# Mutating a minibinder against NusB

The target was the transcription antitermination protein NusB from Methylococcaceae.

Target sequence: MSLARTLARRAAVQAVYQWQLARDSLPDIERQFVEELQLAKSLYRRHAEGFELSPPEREQLEELLEKFGRSQGTDEVEEEDVTLEQRASQCQVPDVQVGYFKELLHGVANNLALLDAALAKYLDRPIDEVDPVERAILRIGCYEFMRRPETPYRVILNEAINLAKEFGAAQSYRYVNGILDRVAHECRAVEMAARRRG

Starting binder sequence: MRRDDDDDVVALLRLLLRLLFAAFMEAREQYIKEKDKLEENGDDNDDEIRALDRRARRGEREFFASYSAVSRMARRFQR

Predicted starting complex, target first:
């Protein structure tokens, strides 16, 4: 499982969520996210190389790591006690695959009618009544099923479930799983017939 | 009109965008906690859940309208 693509999906959910709600132009949202990613990488690199960050720069890096990175706090360190130095020593670099982030963002926006039509077959209500986070996750997953045949359907589904667990309510992942599993059955029928779940 | 002043304005607008996003994340976390508690208690709280959802949707739209306006302003000064 590629961490850089996982983080790209994580950034894409946030950007698609903003796009769905804010009525911003897509290029502005893309530019904002890419600039933030580059800043995060620049600040992290300086810190990792031993350069002293100012207090404002340290706070900025912390916020950007939270937005774009993942904590690897499986070592039972309490989250409030984790400092920037501890995160750096854990090698938690925000390695977002920017090209994949852009593809997902534009892929959803440019194919919205197609994606929503495929999803609507399995929704129990109009898509504008679905939670905006769930909606964004569904659209990204559906895009990947249709346009990324080289990515196994199980990877796409598991990534969507993980995003729903991170950004959604407690039961969101079950809802996302139920809808996307059925989309995968339609879009990936041959692959699913050859594996566990058809 | 100085380029340094424009760069300072862009930096301040970018800081504002980051603060607005942090506030969005906090509001989203609070919505999730409230919704989970209503669903966990096991009572039929459908009216309360629907009211919570409507309020959350309205707040999110208003919040991101402000975010979008700041983003457009920052882009204009960056040119």

Nothing was measured in the lab: every structure and outcome here is a computed prediction.

## Step 1

When the binder's arginine 18 was changed to valine and arginine 28 to glutamate, predicted binding declined, so the starting design remained the current lead. Arg18 had only grazed the target, but Arg28 had formed a salt bridge with NusB's Asp131, rested against Val133 and hydrogen-bonded to the Phe167 backbone. The variant could not be placed reliably, though a glutamate would probably repel that aspartate.

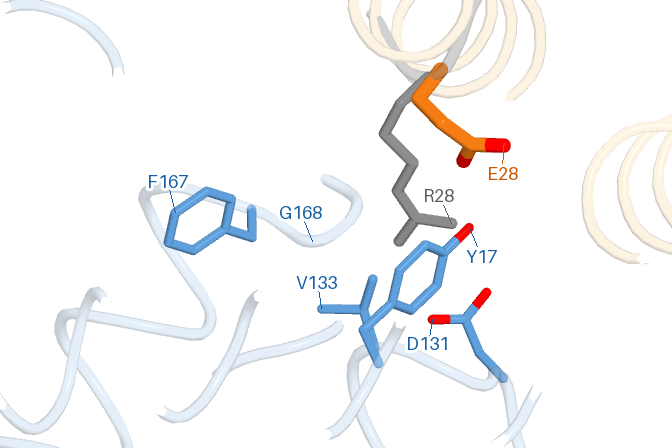
Arginine 28 to glutamate, overlaid on the lead's pose, with the old side chain gray, the new one orange and target residues, including Asp131, Val133 and Phe167, blue. Each close-up shows one of several predicted models, with close polar atoms joined by dashes; a bond that most other predictions lack is treated as absent in the text.

## Step 2

For arginine 28 to lysine with tyrosine 67 to leucine, the takeaway was weaker predicted binding. The binder's Tyr67 had lain against target Gln18 and hydrogen-bonded to Gln32, a bond leucine cannot make. Lysine kept the charge but lacked arginine's broad hydrogen-bonding head, so either mutation could have hurt.

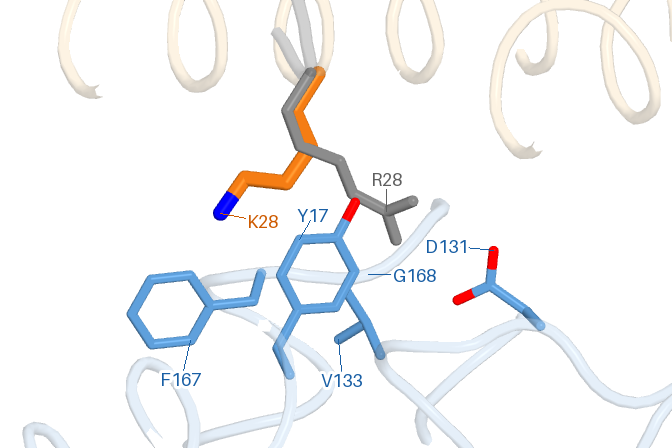
Arginine 28 to lysine, overlaid near target Asp131 and Phe167.

## Step 3

The variant carrying arginine 28 to tryptophan, arginine 75 to lysine and glutamine 78 to asparagine was predicted to bind less strongly than the current lead. Binder Gln78 had made no lasting contact, and lysine could in principle keep Arg75's salt bridge to target Asp28. That left the bulky, uncharged tryptophan as the likeliest cause.

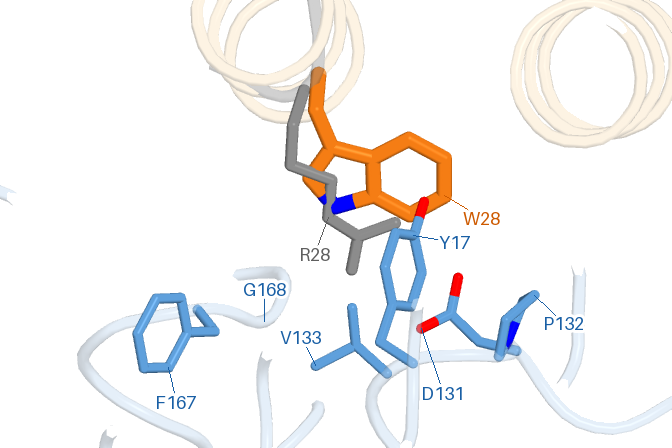
Arginine 28 to tryptophan, superimposed beside target Asp131, Pro132 and Val133.

## Step 4

Set against the current lead, isoleucine 32 to leucine with lysine 35 to proline was judged worse in modelled binding. Binder Ile32 had covered Gly168 and Ala169 in a target loop, which Lys35 only brushed. Proline may have distorted the binder's first helix just where it met that loop.

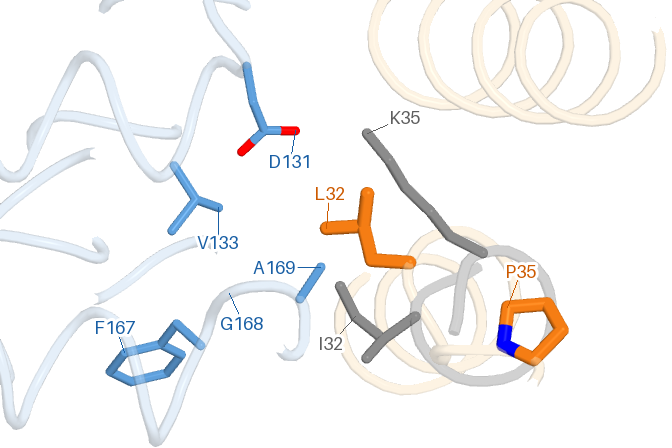
Isoleucine 32 to leucine and lysine 35 to proline, overlaid near target Gly168 and Ala169.

## Step 5

When tyrosine 31 to alanine and arginine 57 to asparagine were introduced, predicted binding fell. Binder Tyr31 had lightly touched target Asp131, while Arg57 had paired with that aspartate and leaned on the adjacent Pro132. Two shorter, neutral side chains probably left this acidic spot less well matched.

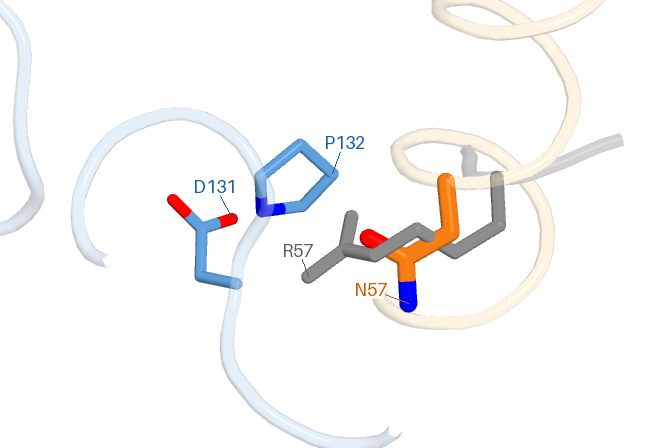
Arginine 57 to asparagine, superimposed beside target Asp131 and Pro132.

## Step 6

The verdict on arginine 18 to asparagine with tyrosine 67 to aspartate was that computed binding deteriorated. Binder Arg18 had only skimmed target Glu36 and Gln60. No dependable complex emerged, but the greater cost plausibly came from trading the binder's aromatic ring for a short acid facing an already acidic surface.

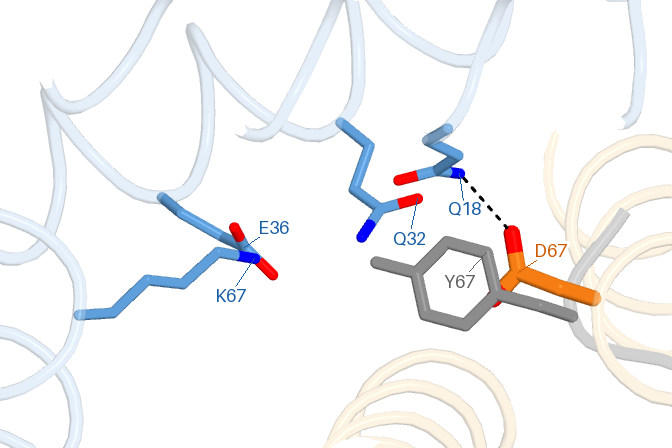
Tyrosine 67 to aspartate, with target Gln18, Gln32 and Glu36.

## Step 7

With tyrosine 67 to serine and serine 68 to tryptophan, the binder was expected to hold NusB less tightly than the current lead did. Its Ser68 had hydrogen-bonded to target Asp24. Tryptophan may have crowded that spot, while serine at 67 was probably too short to reach target Gln32.

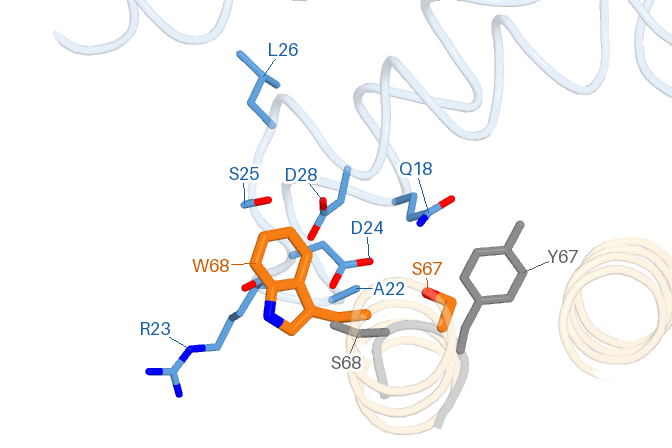
Tyrosine 67 to serine and serine 68 to tryptophan, overlaid near target Gln18, Asp24 and Asp28.

## Step 8

Serine 66 to threonine with tyrosine 67 to leucine was compared with the current lead, and its predicted binding was worse. Binder Ser66 had no persistent partner, so suspicion again fell on losing the tyrosine's ring and hydroxyl, although that mutation was not tested alone.

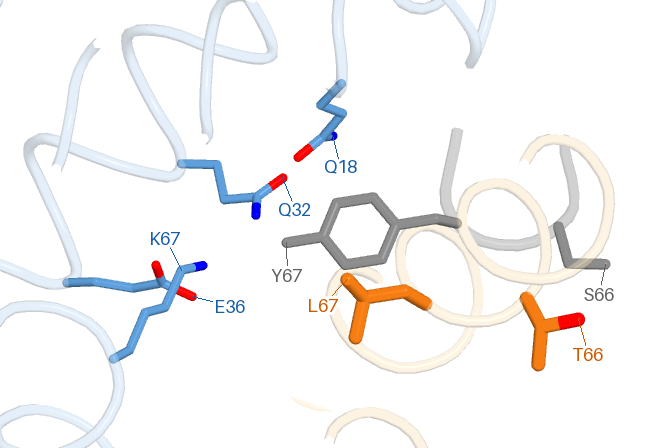
Serine 66 to threonine and tyrosine 67 to leucine, with target Gln18 and Gln32.

## Step 9

When isoleucine 32 to leucine and serine 71 to histidine were introduced, predicted binding improved, and this variant became the current lead. Binder Leu32 covered target Gly168 and Ala169 as isoleucine had, which suggested that proline was the trouble in step 4. Ser71 had scarcely reached target Asp24 and Asp28, whereas the larger His71 settled against target Gln32 and Glu36 and hydrogen-bonded to the latter, a plausible source of the gain.

Elsewhere, binder Arg18 gained a salt bridge to target Glu59 and contact with Glu63, Arg75 moved from target Asp28 to Arg31, and binder Asp36 lost its hydrogen bond to the target's Ala170 backbone.

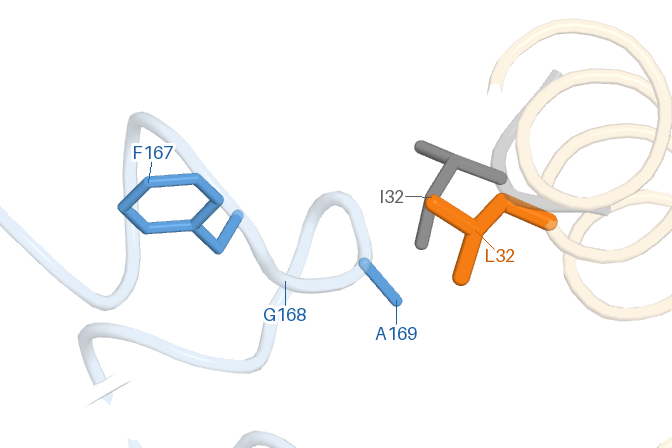
Isoleucine 32 to leucine, with target Phe167, Gly168 and Ala169.

## Step 10

For arginine 28 to histidine with glutamate 48 to alanine, the upshot was a sharp drop in predicted binding. Binder Glu48 had made no stable contact. Histidine, shorter than arginine and mostly neutral, probably could not link target Asp131 to the Phe167 backbone.

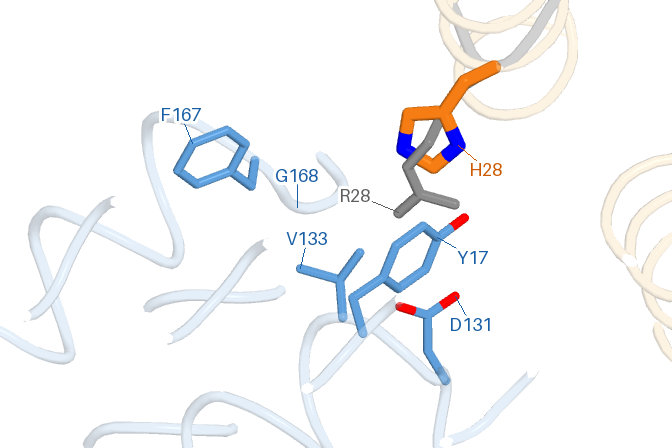
Arginine 28 to histidine, superimposed beside target Asp131 and Phe167.

## Step 11

The variant combining methionine 25 to lysine, lysine 35 to arginine and arginine 58 to proline was predicted to bind far more strongly, and it took over as the current lead. Where Met25 had lacked a regular partner, Lys25 formed a salt bridge with target Glu66. Lys35 had merely grazed target Asp131, but Arg35 paired with target Glu134 and lay against Ala169. Binder position 58 made no lasting contact before or after.

Binder Tyr31 also gained a hydrogen bond to target Asp131, Arg50 paired with target Glu129, and Asp36 recovered its bond to target Ala170. Better charge pairing was the likely explanation, though no single mutation could be credited.

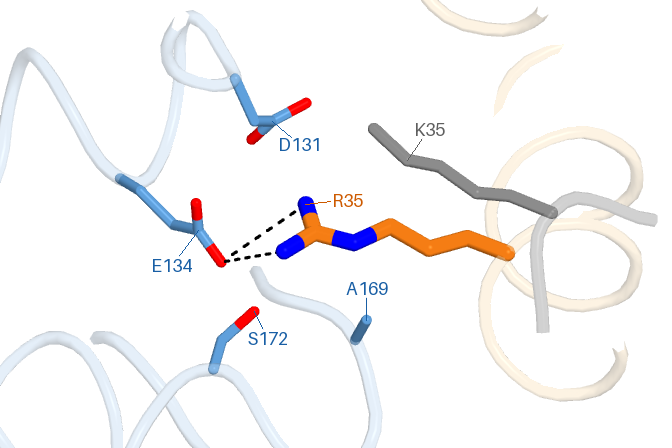
Lysine 35 to arginine, with target Asp131, Glu134 and Ala169.

## Step 12

Weighed against the new lead, arginine 28 to tyrosine with arginine 75 to glutamate was judged far worse in computed binding. Binder Arg75 had sat near the like charge of target Arg31 but also paired with target Glu35. The two mutations presumably sacrificed that salt bridge along with Arg28's to target Asp131.

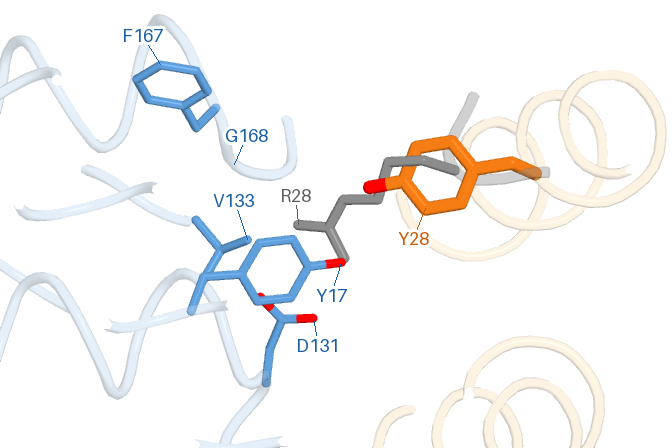
Arginine 28 to tyrosine, overlaid near target Asp131, Val133 and Phe167.

## Step 13

When arginine 35 to lysine and arginine 50 to valine went into the current lead, predicted binding declined steeply. These arginines had paired with target Glu134 and Glu129, respectively. Valine cannot form a salt bridge, and lysine at 35 had engaged little in earlier leads, so both links may have gone.

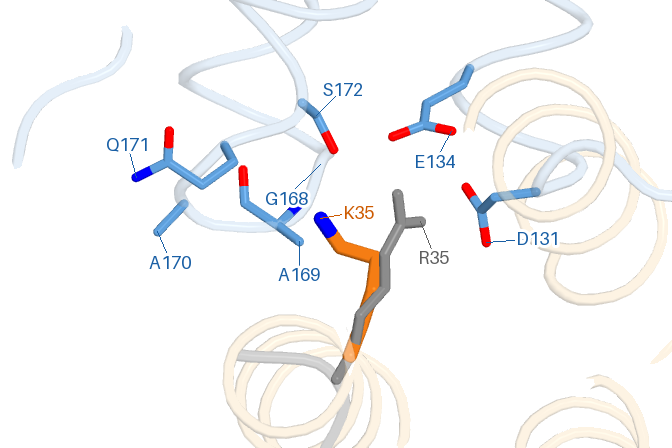
Arginine 35 to lysine, superimposed beside target Asp131, Glu134 and Ala169.

## Step 14

The takeaway for arginine 28 to methionine with arginine 35 to lysine was that modelled binding deteriorated badly. Methionine might still touch target Val133, but could not replace Arg28's polar bonds. Removing both arginines probably loosened the hold on target Asp131 and Glu134.

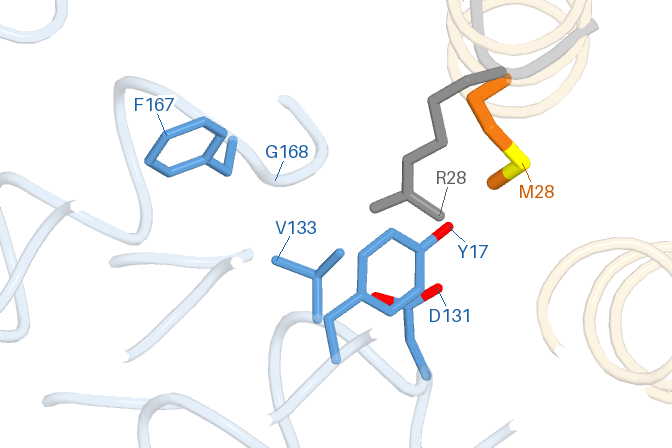
Arginine 28 to methionine, overlaid near target Asp131 and Val133.

## Step 15

The variant with arginine 57 to asparagine and phenylalanine 64 to glutamine was expected to bind far less strongly than the current lead. Binder Arg57 by then lay near the like charge of target Arg135, so its removal was not obviously costly. Phe64 had nestled against target Tyr17, Gln18 and Leu21, a largely nonpolar patch that glutamine probably suited poorly.

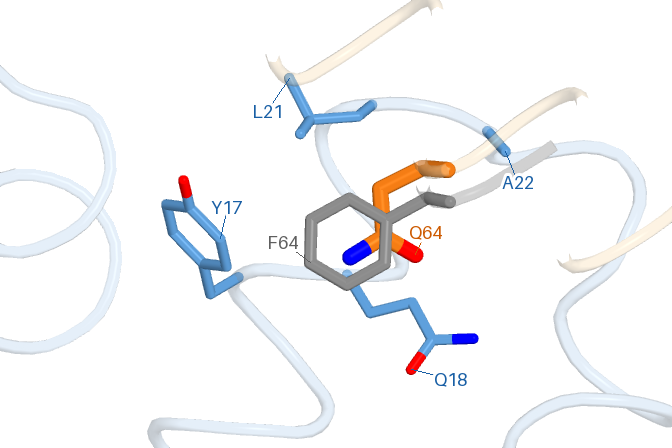
Phenylalanine 64 to glutamine, with target Tyr17, Gln18 and Leu21.

## Step 16

Arginine 57 to serine with arginine 61 to tryptophan was set against the current lead, and its predicted binding was much worse. Binder Arg61 had rested on target Leu21. Tryptophan may have been too bulky there, or Arg57 may have mattered more than its contacts suggested; without a trustworthy complex, the cause stayed open.

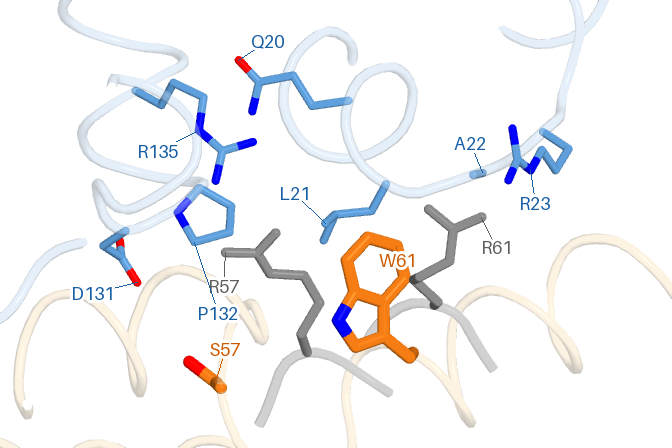
Arginine 57 to serine and arginine 61 to tryptophan, overlaid near target Leu21, Pro132 and Arg135.

## Step 17

When aspartate 53 to tyrosine and glutamate 60 to aspartate were introduced, computed binding dropped markedly. Binder Glu60 had hydrogen-bonded to target Tyr17 and touched Leu21, and the shorter aspartate may have fallen out of reach. Replacing Asp53 removed a like charge near target Asp131, but added bulk that might not have fitted.

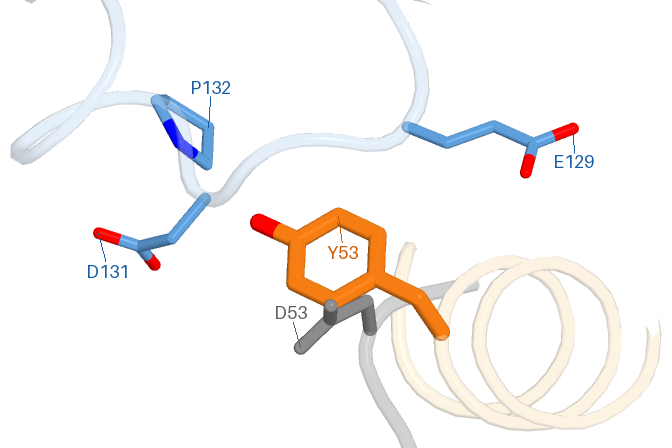
Aspartate 53 to tyrosine, superimposed beside target Glu129, Asp131 and Pro132.

## Step 18

For arginine 2 to proline with arginine 61 to isoleucine, the verdict was improved predicted binding, and both mutations were kept. Binder position 2 had no steady partner either way, and Ile61 only brushed target Leu21, where arginine had made fuller contact. Binder Arg35 gained a salt bridge to target Asp131, while Ser68 lost a hydrogen bond to target Gln18. Contacts at the mutated positions did not explain the gain.

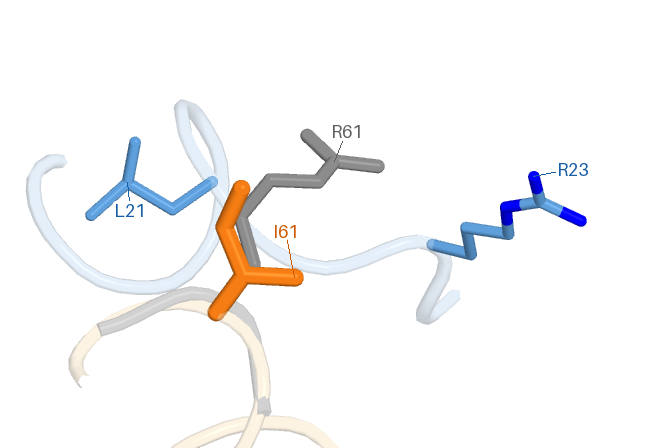
Arginine 61 to isoleucine, with target Leu21 and Arg23.

## The final design and what NusB wants

The design from step 18 was the best overall, with a confidently modelled interface and far better predicted binding than the start.

Final binder sequence: MPRDDDDDVVALLRLLLRLLFAAFKEAREQYLKERDKLEENGDDNDDEIRALDRRARPGEIEFFASYSAVHRMARRFQR

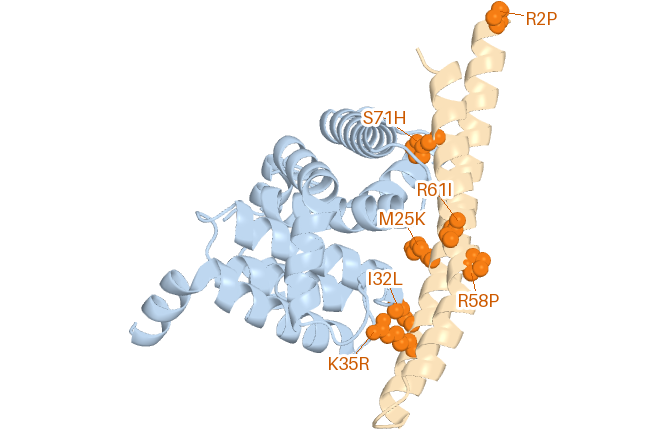
The whole final complex, with the target pale blue, the binder pale orange and side chains that differ from the start as orange spheres.

The predictions favored long, positive side chains facing NusB's acidic Glu129, Asp131 and Glu134, supplied by binder Arg28, Arg35 and Arg50 and supported by a hydrogen bond from Tyr31. The case for Arg28 was strongest, since every variant lacking it fared worse, although each carried other mutations. Also on the first helix, Arg18 and Lys25 matched target Glu59 and Glu66, while an aliphatic residue at binder position 32 and Asp36 met the target loop from Gly168 to Ala170.

On the second helix, the predictions favored a full-length Glu60 and an aromatic Phe64 against target Tyr17 and Leu21. They also favored hydrogen-bonding rings, Tyr67 and His71, against target Gln32 and Glu36, with a small, polar Ser68 beside target Asp24 and a basic Arg75 beside target Glu35.

They argued against replacing the binder's Arg28 or Arg35, even with lysine, and against removing the rings at 64 and 67. More tentatively, they discouraged losing Arg57, placing tryptophan at 61 or 68, and putting proline at 35, where the first helix met the target.